# Mutations in a minibinder against an Enterococcaceae nucleotidyltransferase family protein

The starting design was a 63-residue minibinder, modelled with a loop, its second helix and its third helix against a nucleotidyltransferase family protein from Enterococcaceae.

Target sequence: MTEEEIKELLLENEQLVDLFKIIEQLALSDCWLCAGTIRNFIWNHLSGRTGMDHLNDVDVIFFDPAPSYEETVNLETQLKEEHPEFRWELKNERNMHLHNPKTAPYEDCYDAVSKFPETCTAIAVRMEKGKLELMAPHGVDDLVNFVVRPTPHFMEHDARKKIYQERVSKKQWQKIWPQLTVKEVEKQSGGLL

Starting binder sequence: GVTMEDLYEVLKALFDEISKRSSDKQLFKPEELLKDKTVDEARKLVIDIARIYGLSYLLKKIQ

Modelled complex:
Amino acid sequence: MTEEEIKELLLENEQLVDLFKIIEQLALSDCWLCAGTIRNFIWNHLSGRTGMDHLNDVDVIFFDPAPSYEETVNLETQLKEEHPEFRWELKNERNMHLHNPKTAPYEDCYDAVSKFPETCTAIAVRMEKGKLELMAPHGVDDLVNFVVRPTPHFMEHDARKKIYQERVSKKQWQKIWPQLTVKEVEKQSGGLL
Amino acid sequence: GVTMEDLYEVLKALFDEISKRSSDKQLFKPEELLKDKTVDEARKLVIDIARIYGLSYLLKKIQ
Repeated sequence: MTEEEIKELLLENEQLVDLFKIIEQLALSDCWLCAGTIRNFIWNHLSGRTGMDHLNDVDVIFFDPAPSYEETVNLETQLKEEHPEFRWELKNERNMHLHNPKTAPYEDCYDAVSKFPETCTAIAVRMEKGKLELMAPHGVDDLVNFVVRPTPHFMEHDARKKIYQERVSKKQWQKIWPQLTVKEVEKQSGGLL
Repeated sequence: GVTMEDLYEVLKALFDEISKRSSDKQLFKPEELLKDKTVDEARKLVIDIARIYGLSYLLKKIQ
């Protein structure tokens, strides 16, 4: 499945198209629907499930140095009030490097997405003037082949490797999608069983 | 004054609350984020995380 085939598939779903339009109307700088919303839809479709199954969370990112933290929280609250069917998360990626150990401030959303925990999660889309744009800094091959693998950023530091390992262990994605291959990360000095 | 131990406990409380609000179970360990930070750097980090998530009410004991 190519990037173009993914875009065509996403555009066939009326609920996703509605989400793309809501997000476009926010008029935020460098603003994208990303991560689990897209990943889970594709995994559902490829598994013969209903595409929107397990799609409660809507992850929206943007990049703008201007808004205060409180302005972003207020806008997220408005989204939740106006569209309560979804669990919105709206984040200004200018500030989100603080959550990952030893991570420098991001340059833009492309940079932030390239540094998500897994390559299959490092995907984003936006609607712009009736056209869907797809961003996948690490390509889509891991996603479409059911491979869970850390991004290079999460492989560069032991603390981030631990975050990846604990995250994939707790997510238990293989209970929903048993065909997933979850790549393990060995410690630098060799693993203990 | 505010100690690293105070900041660790507040950061723990923040991540516990973030986990309840998100379907994504965040696994950041407070000690990894606070590692090699001064008290001032750690305090700024804890305040910034709380503000990002609208959890500033949890900062009362360190402000």

The binder's loop reached the target's Asp57, His99, Glu166, Arg167 and Lys171. Its second helix rested on target Ala159, His99 and Pro101, while its third lay along target Tyr69, Glu70, Lys91, Asn95, Met96, Leu98 and His99.

All structures and binding outcomes reported here were computed, and none was measured. Every mutation was made in the binder, and each design was compared with the current lead, initially the starting design.

## 1. Asp24 and Phe28

The loop mutations Asp24 to Tyr and Phe28 to Ser left the ranking about unchanged and were not retained. Tyr24 gave up salt bridges to target Arg167 and Lys171, instead lying against target Ala35 and Asp59 and making a backbone hydrogen bond to Arg167. Ser28 replaced ring packing on target His99 with a hydrogen bond to its backbone and contact with neighbouring Pro101. Gains and losses may have balanced.

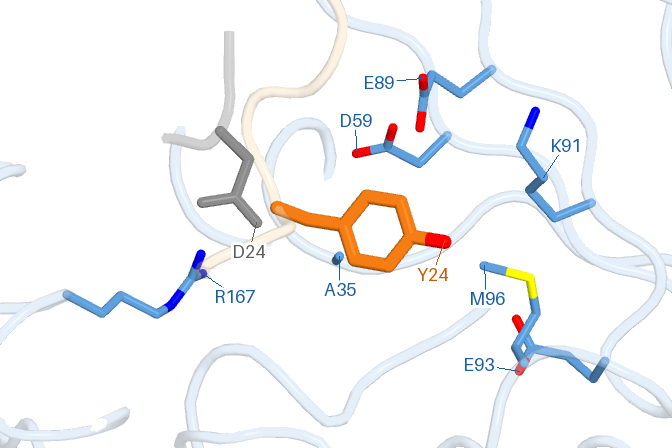
Asp24 to Tyr near target Ala35, Asp59 and Arg167, with the old binder laid onto the new pose, the old side chain gray, the new one orange and target residues blue. Throughout, dashed lines are the polar contacts of just the one model drawn; the text goes by what most predictions agree on, which may be fewer bonds.

## 2. Arg21 and Asp24

With Arg21 to Met and Asp24 to His, both in the loop, predicted affinity decreased sharply. No reliable pose emerged. Arg21 had only grazed target Arg87, whereas Asp24 had paired with target Arg167 and Lys171. Losing that charge was an incomplete explanation, since design 1 had tolerated it.

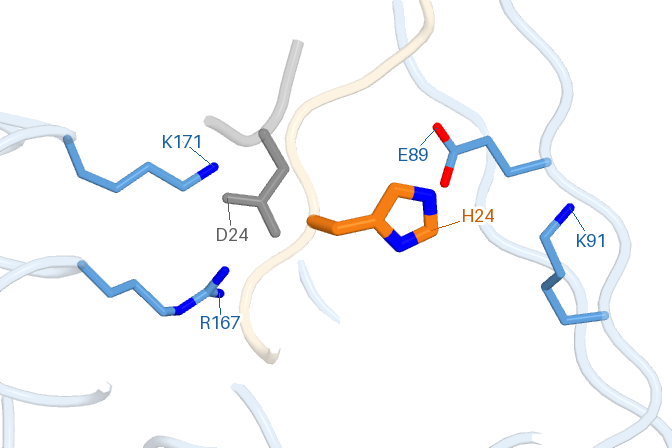
Asp24 to His, laid onto the earlier pose, near target Arg167 and Lys171.

## 3. Lys29 and Tyr53

Changing Lys29 to Met in the loop and Tyr53 to Met in the third helix gave a predicted loss. Met29 packed against target Lys162, Ile163 and Glu166 but could not keep the Glu166 salt bridge. Met53 still touched target His99, without the tyrosine's hydrogen bond to it or contact with target Lys91. The binder's Asp48 also left target Tyr69 and Leu98, suggesting a less well seated helix.

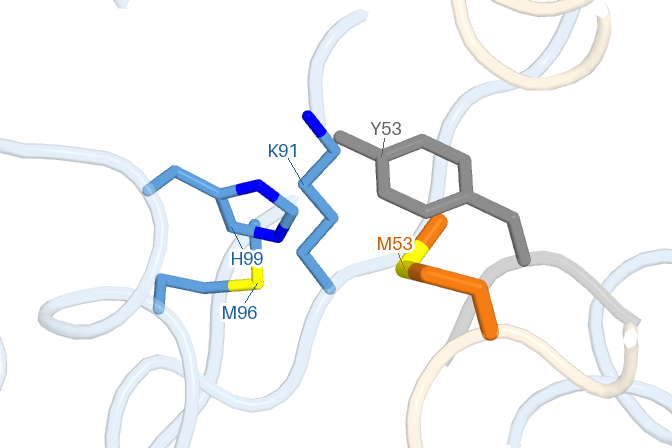
Tyr53 to Met beside target Lys91, Met96 and His99.

## 4. Phe28 and Ile49

Phe28 to Leu in the loop, together with Ile49 to Tyr in the third helix, produced no clear predicted change and was set aside. Leu28 lay against target Pro101 and Ile163 rather than His99. Tyr49 packed on target Leu98 and His99, which isoleucine had scarcely reached, and hydrogen-bonded to His99. Losses elsewhere, including the salt bridge from binder Lys29 to target Glu166, may have offset this.

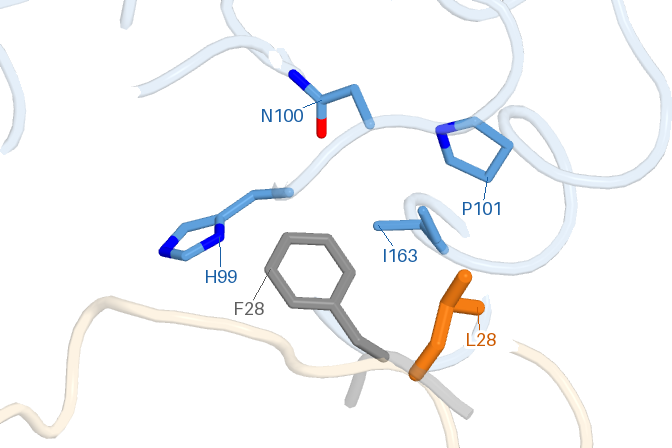
Phe28 to Leu among target His99, Pro101 and Ile163.

## 5. Lys20 and Ile52

The design carrying Lys20 to Gln in the first helix and Ile52 to Asp in the third ranked far lower. Its placement was uncertain. Lys20 had made no lasting target contact, but Ile52 had nestled among target Tyr69, Lys91, Asn95 and Met96. Putting a charge into that partly hydrophobic site was the likelier cause.

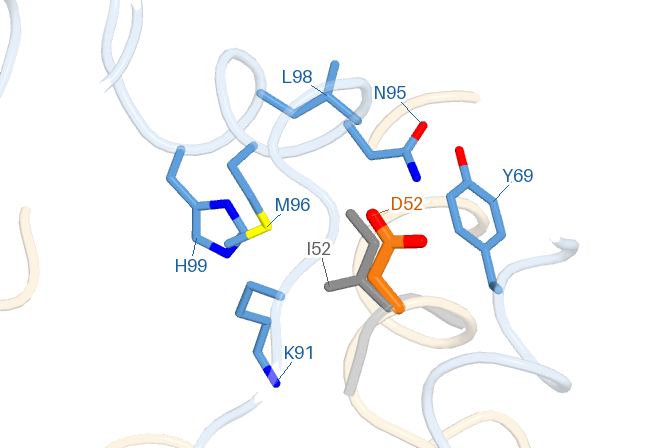
Ile52 to Asp, laid onto the earlier pose, among target Tyr69, Lys91, Asn95 and Met96.

## 6. Phe15 and Asp48

Phe15 to His in the first helix and Asp48 to Asn in the third brought a large predicted loss. The binder found no dependable position. Asp48 had hydrogen-bonded to target Tyr69 and packed against it and Leu98, and a neutral amide may be a poorer acceptor there. Phe15 had no consistent target contact, although an effect on the binder's fold remained possible.

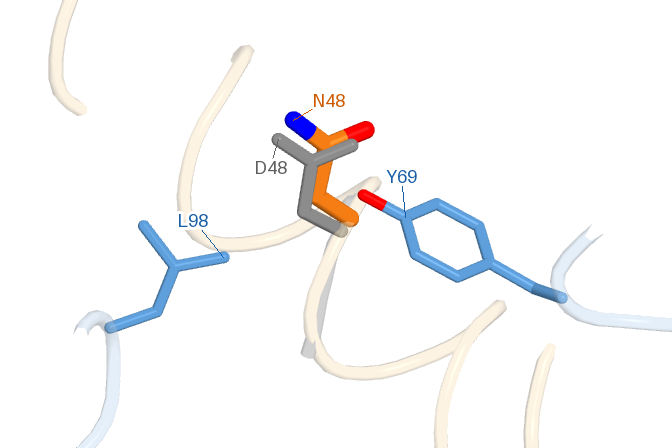
Asp48 to Asn, laid onto the earlier pose, beside target Tyr69 and Leu98.

## 7. Arg21 and Asp48

When Arg21 to Phe in the loop accompanied Asp48 to Asn, the binder was predicted to bind much more weakly. The pose was again unresolved. Because Arg21 had been marginal to the interface, the recurring change beside target Tyr69 was the stronger suspect.

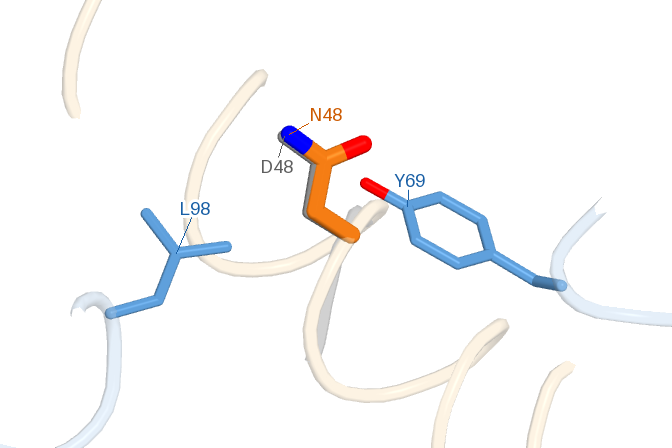
Asp48 to Asn, overlaid on the earlier pose, with target Tyr69 and Leu98.

## 8. Leu33 and Ile52

Predicted affinity decreased with Leu33 to Val in the second helix and Ile52 to Val in the third. No trustworthy pose was obtained. Leu33 had covered target His99 and Pro101, and Ile52 had filled the site by target Tyr69 and Met96. Both replacements were hydrophobic but smaller, and may have left gaps.

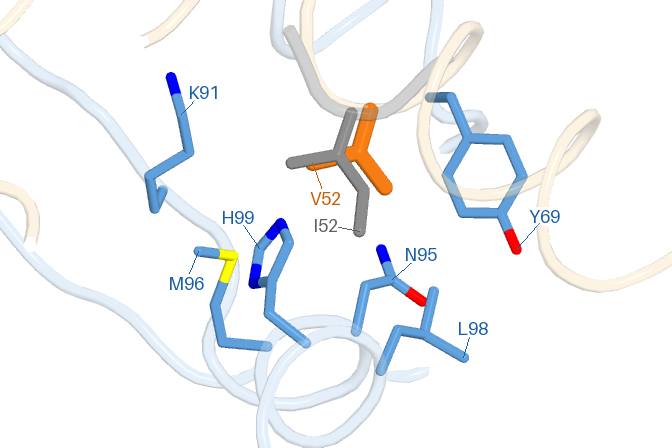
Ile52 to Val among target Tyr69, Lys91, Asn95 and Met96.

## 9. Phe28 and Asp48

Combining Phe28 to His in the loop with Asp48 to Asn ranked far below the current lead. The complex could not be modelled with confidence. Phe28 had rested on target His99, but designs 1 and 4 had tolerated its replacement. Asn48 had now fared badly with three different partners, implicating the altered contact with target Tyr69, though it was never tested alone.

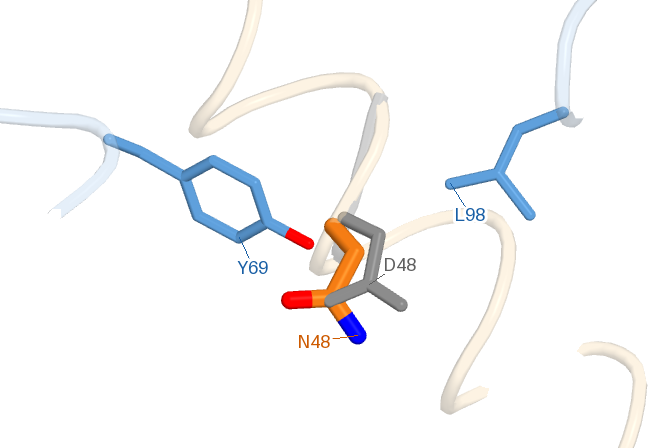
Asp48 to Asn next to target Tyr69 and Leu98, superposed on the earlier pose.

## 10. Asp48 and Arg51

Asp48 to Tyr and Arg51 to Lys, a turn apart on the third helix, caused a steep predicted loss. The binding position was left in doubt. Both original residues had touched target Tyr69, and Arg51 had formed a salt bridge with target Glu70. A bulky ring may have crowded this patch, while lysine kept the charge but lacked arginine's reach and flat guanidinium group.

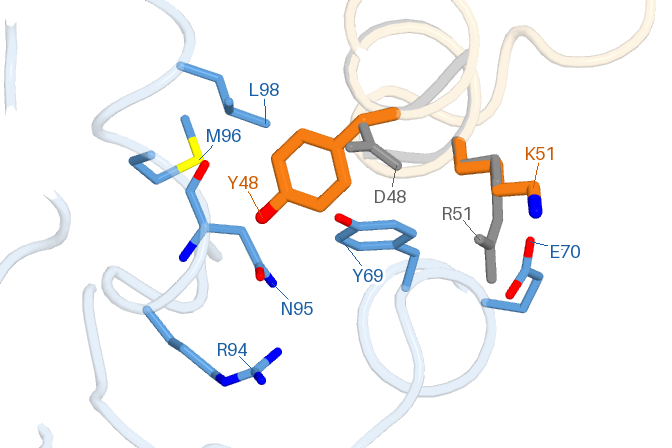
Asp48 to Tyr and Arg51 to Lys, laid onto the earlier pose, near target Tyr69, Glu70 and Leu98.

## 11. Asp48 and Ile52

After Asp48 to Ala and Ile52 to Val in the third helix, the modelled interface deteriorated greatly. No convincing pose remained. Alanine could not supply the side-chain hydrogen bond to target Tyr69, and valine offered less packing surface. The loss exceeded that of design 8, which shared Val52 but kept Asp48, consistent with a role for the aspartate.

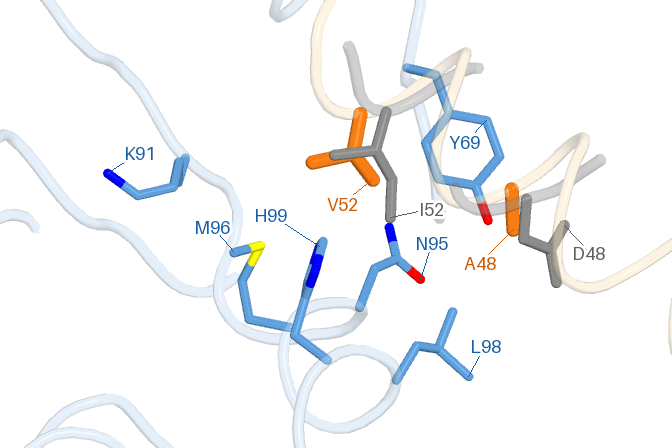
Ile52 to Val and Asp48 to Ala near target Tyr69, Met96 and Leu98.

## 12. Arg51 and Ile52

The adjacent third-helix mutations Arg51 to Lys and Ile52 to Glu ranked much lower. The binder's orientation was undetermined. As in design 5, an acid replaced the isoleucine that had packed against target Tyr69 and Met96, probably at a cost in shedding water. Lys51 may have compounded this by weakening the pairing with target Glu70.

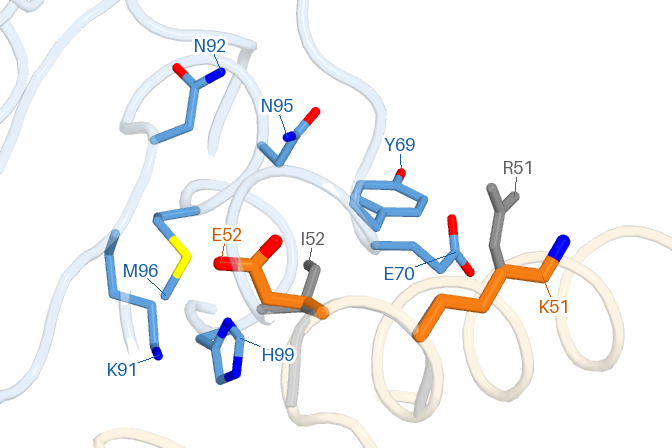
Ile52 to Glu and Arg51 to Lys, laid onto the earlier pose, near target Tyr69, Glu70 and Met96.

## 13. Asp48 and Arg51

With Asp48 to Ser and Arg51 to Lys in the third helix, the design was predicted to bind more weakly. Ser48 only brushed target Tyr69 and Leu98, and the hydrogen bond was gone. Lys51 still leaned on Tyr69 but formed no salt bridge with target Glu70. Both side chains appeared too short for the original polar contacts. The loss was milder than in design 10, suggesting that serine fitted better than tyrosine.

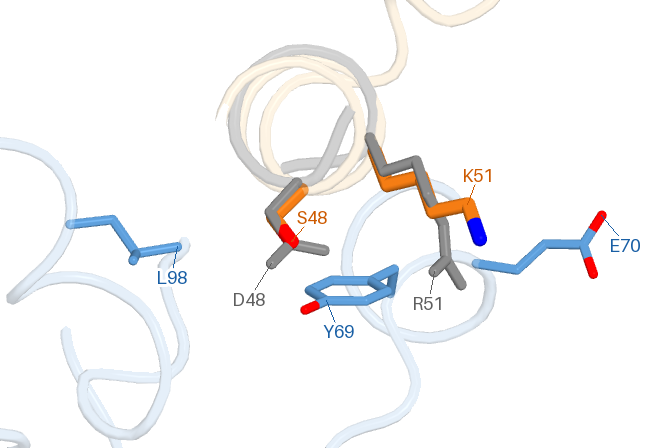
Arg51 to Lys and Asp48 to Ser facing target Tyr69, Glu70 and Leu98.

## 14. Asp16 and Gln26

Asp16 to Glu in the first helix and Gln26 to Tyr in the loop produced a large predicted gain, and this design became the current lead. Neither residue at position 16 held a target contact, nor had Gln26. Tyr26, however, packed against target Glu89, Lys91, Glu93, Met96 and His99 and hydrogen-bonded to Glu93. A broad ring with a polar tip suits such a mixed surface and probably drove the gain, although it was not tested separately. The binder's Lys25 also gained packing on target Cys34 and a salt bridge to target Asp59.

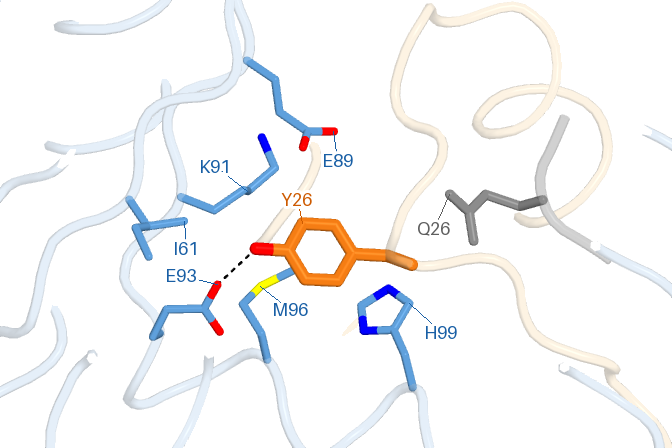
Gln26 to Tyr among target Glu89, Lys91, Glu93, Met96 and His99, with the old binder laid onto the new pose.

## 15. Lys25 and Arg51

Relative to the new lead, Lys25 to Glu in the loop and Arg51 to Ile in the third helix decreased predicted affinity drastically. No well-defined pose was found. Lys25 had lain along target Cys34, Ala35 and Phe116 and formed salt bridges with target Asp59 and Glu89, which would be expected to repel a glutamate. Isoleucine could not pair with target Glu70, so either mutation could have contributed.

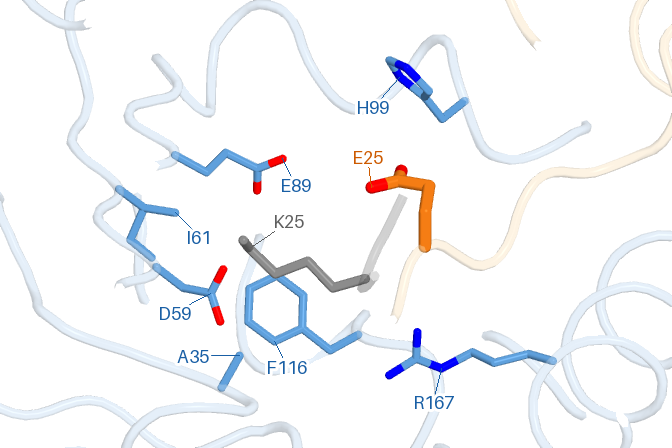
Lys25 to Glu, laid onto the earlier pose, near target Ala35, Asp59, Glu89 and Phe116.

## 16. Leu27 and Lys29

The modelled interface improved with the loop mutations Leu27 to Ser and Lys29 to Ile, and both joined the current lead. Ser27 kept leucine's contact with target Arg167 and added a hydrogen bond to it. Ile29 lost the salt bridge to target Glu166 but extended packing from Ile163 to Lys162 and Glu166 on the same helix. Met29 had made similar contacts in the lower-ranked design 3, on a different background, so this packing alone could not be credited.

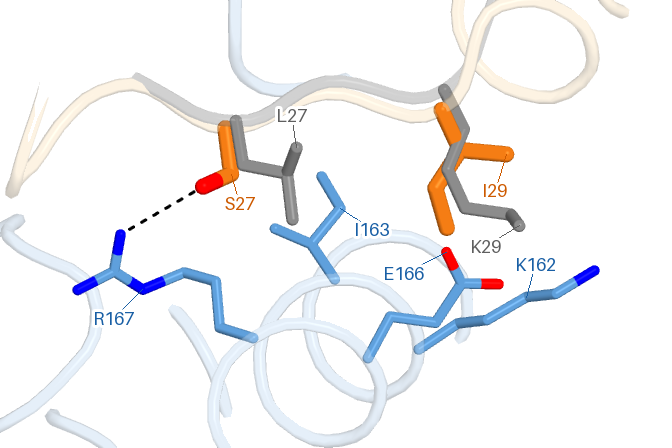
Lys29 to Ile and Leu27 to Ser along target Lys162, Ile163, Glu166 and Arg167.

## 17. Ser22 and Lys61

Ser22 to Gly in the loop and Lys61 to Arg near the C-terminus ranked about level with the current lead, which was kept. Gly22 lost serine's hydrogen bonds to target Asp57 and Arg87 and made only glancing contact, while position 61 held no stable contact before or after. Those hydrogen bonds apparently contributed little.

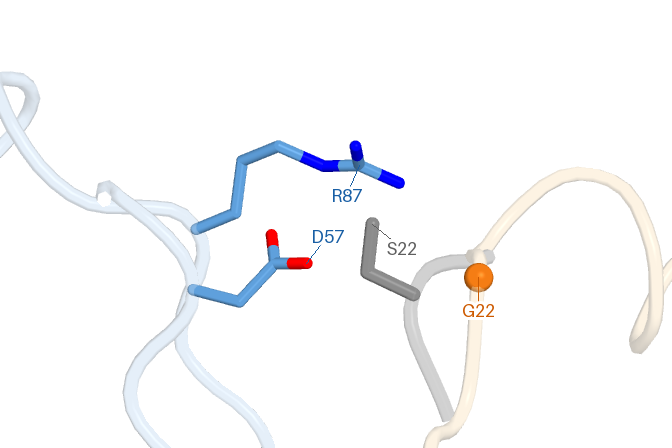
Ser22 to Gly beside target Asp57 and Arg87.

## The final design and what the target wants

Design 16 was the best overall and ranked far higher than the start, with a confidently predicted interface. It carried Asp16 to Glu, Gln26 to Tyr, Leu27 to Ser and Lys29 to Ile.

Final binder sequence: GVTMEDLYEVLKALFEEISKRSSDKYSFIPEELLKDKTVDEARKLVIDIARIYGLSYLLKKIQ

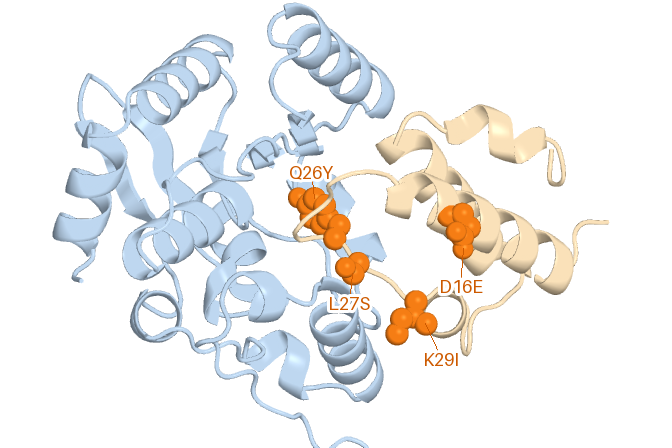
The whole final complex, with the target pale blue, the binder pale orange and side chains that differ from the start as orange spheres.

Because mutations came in pairs, preferences at single positions remained inferences. In the binder's loop, the predictions favored a positive charge at 25 for target Asp59 and Glu89, and a tyrosine at 26 reaching target Glu93, Met96 and His99. They also favored a small hydrogen-bonding residue at 27 for target Arg167, together with a hydrophobic one at 29 against target Ile163. Binder positions 22, 28 and 49 appeared more permissive.

On the binder's helices, the predictions favored keeping Asp48 for target Tyr69, Arg51 for target Glu70, Ile52 against target Tyr69 and Met96, and Leu33 and Tyr53 on target His99. They disfavored acids at binder positions 25 and 52, smaller hydrophobic residues at 33 and 52, and every replacement tried for the binder's Asp48 or Arg51, even the conservative ones.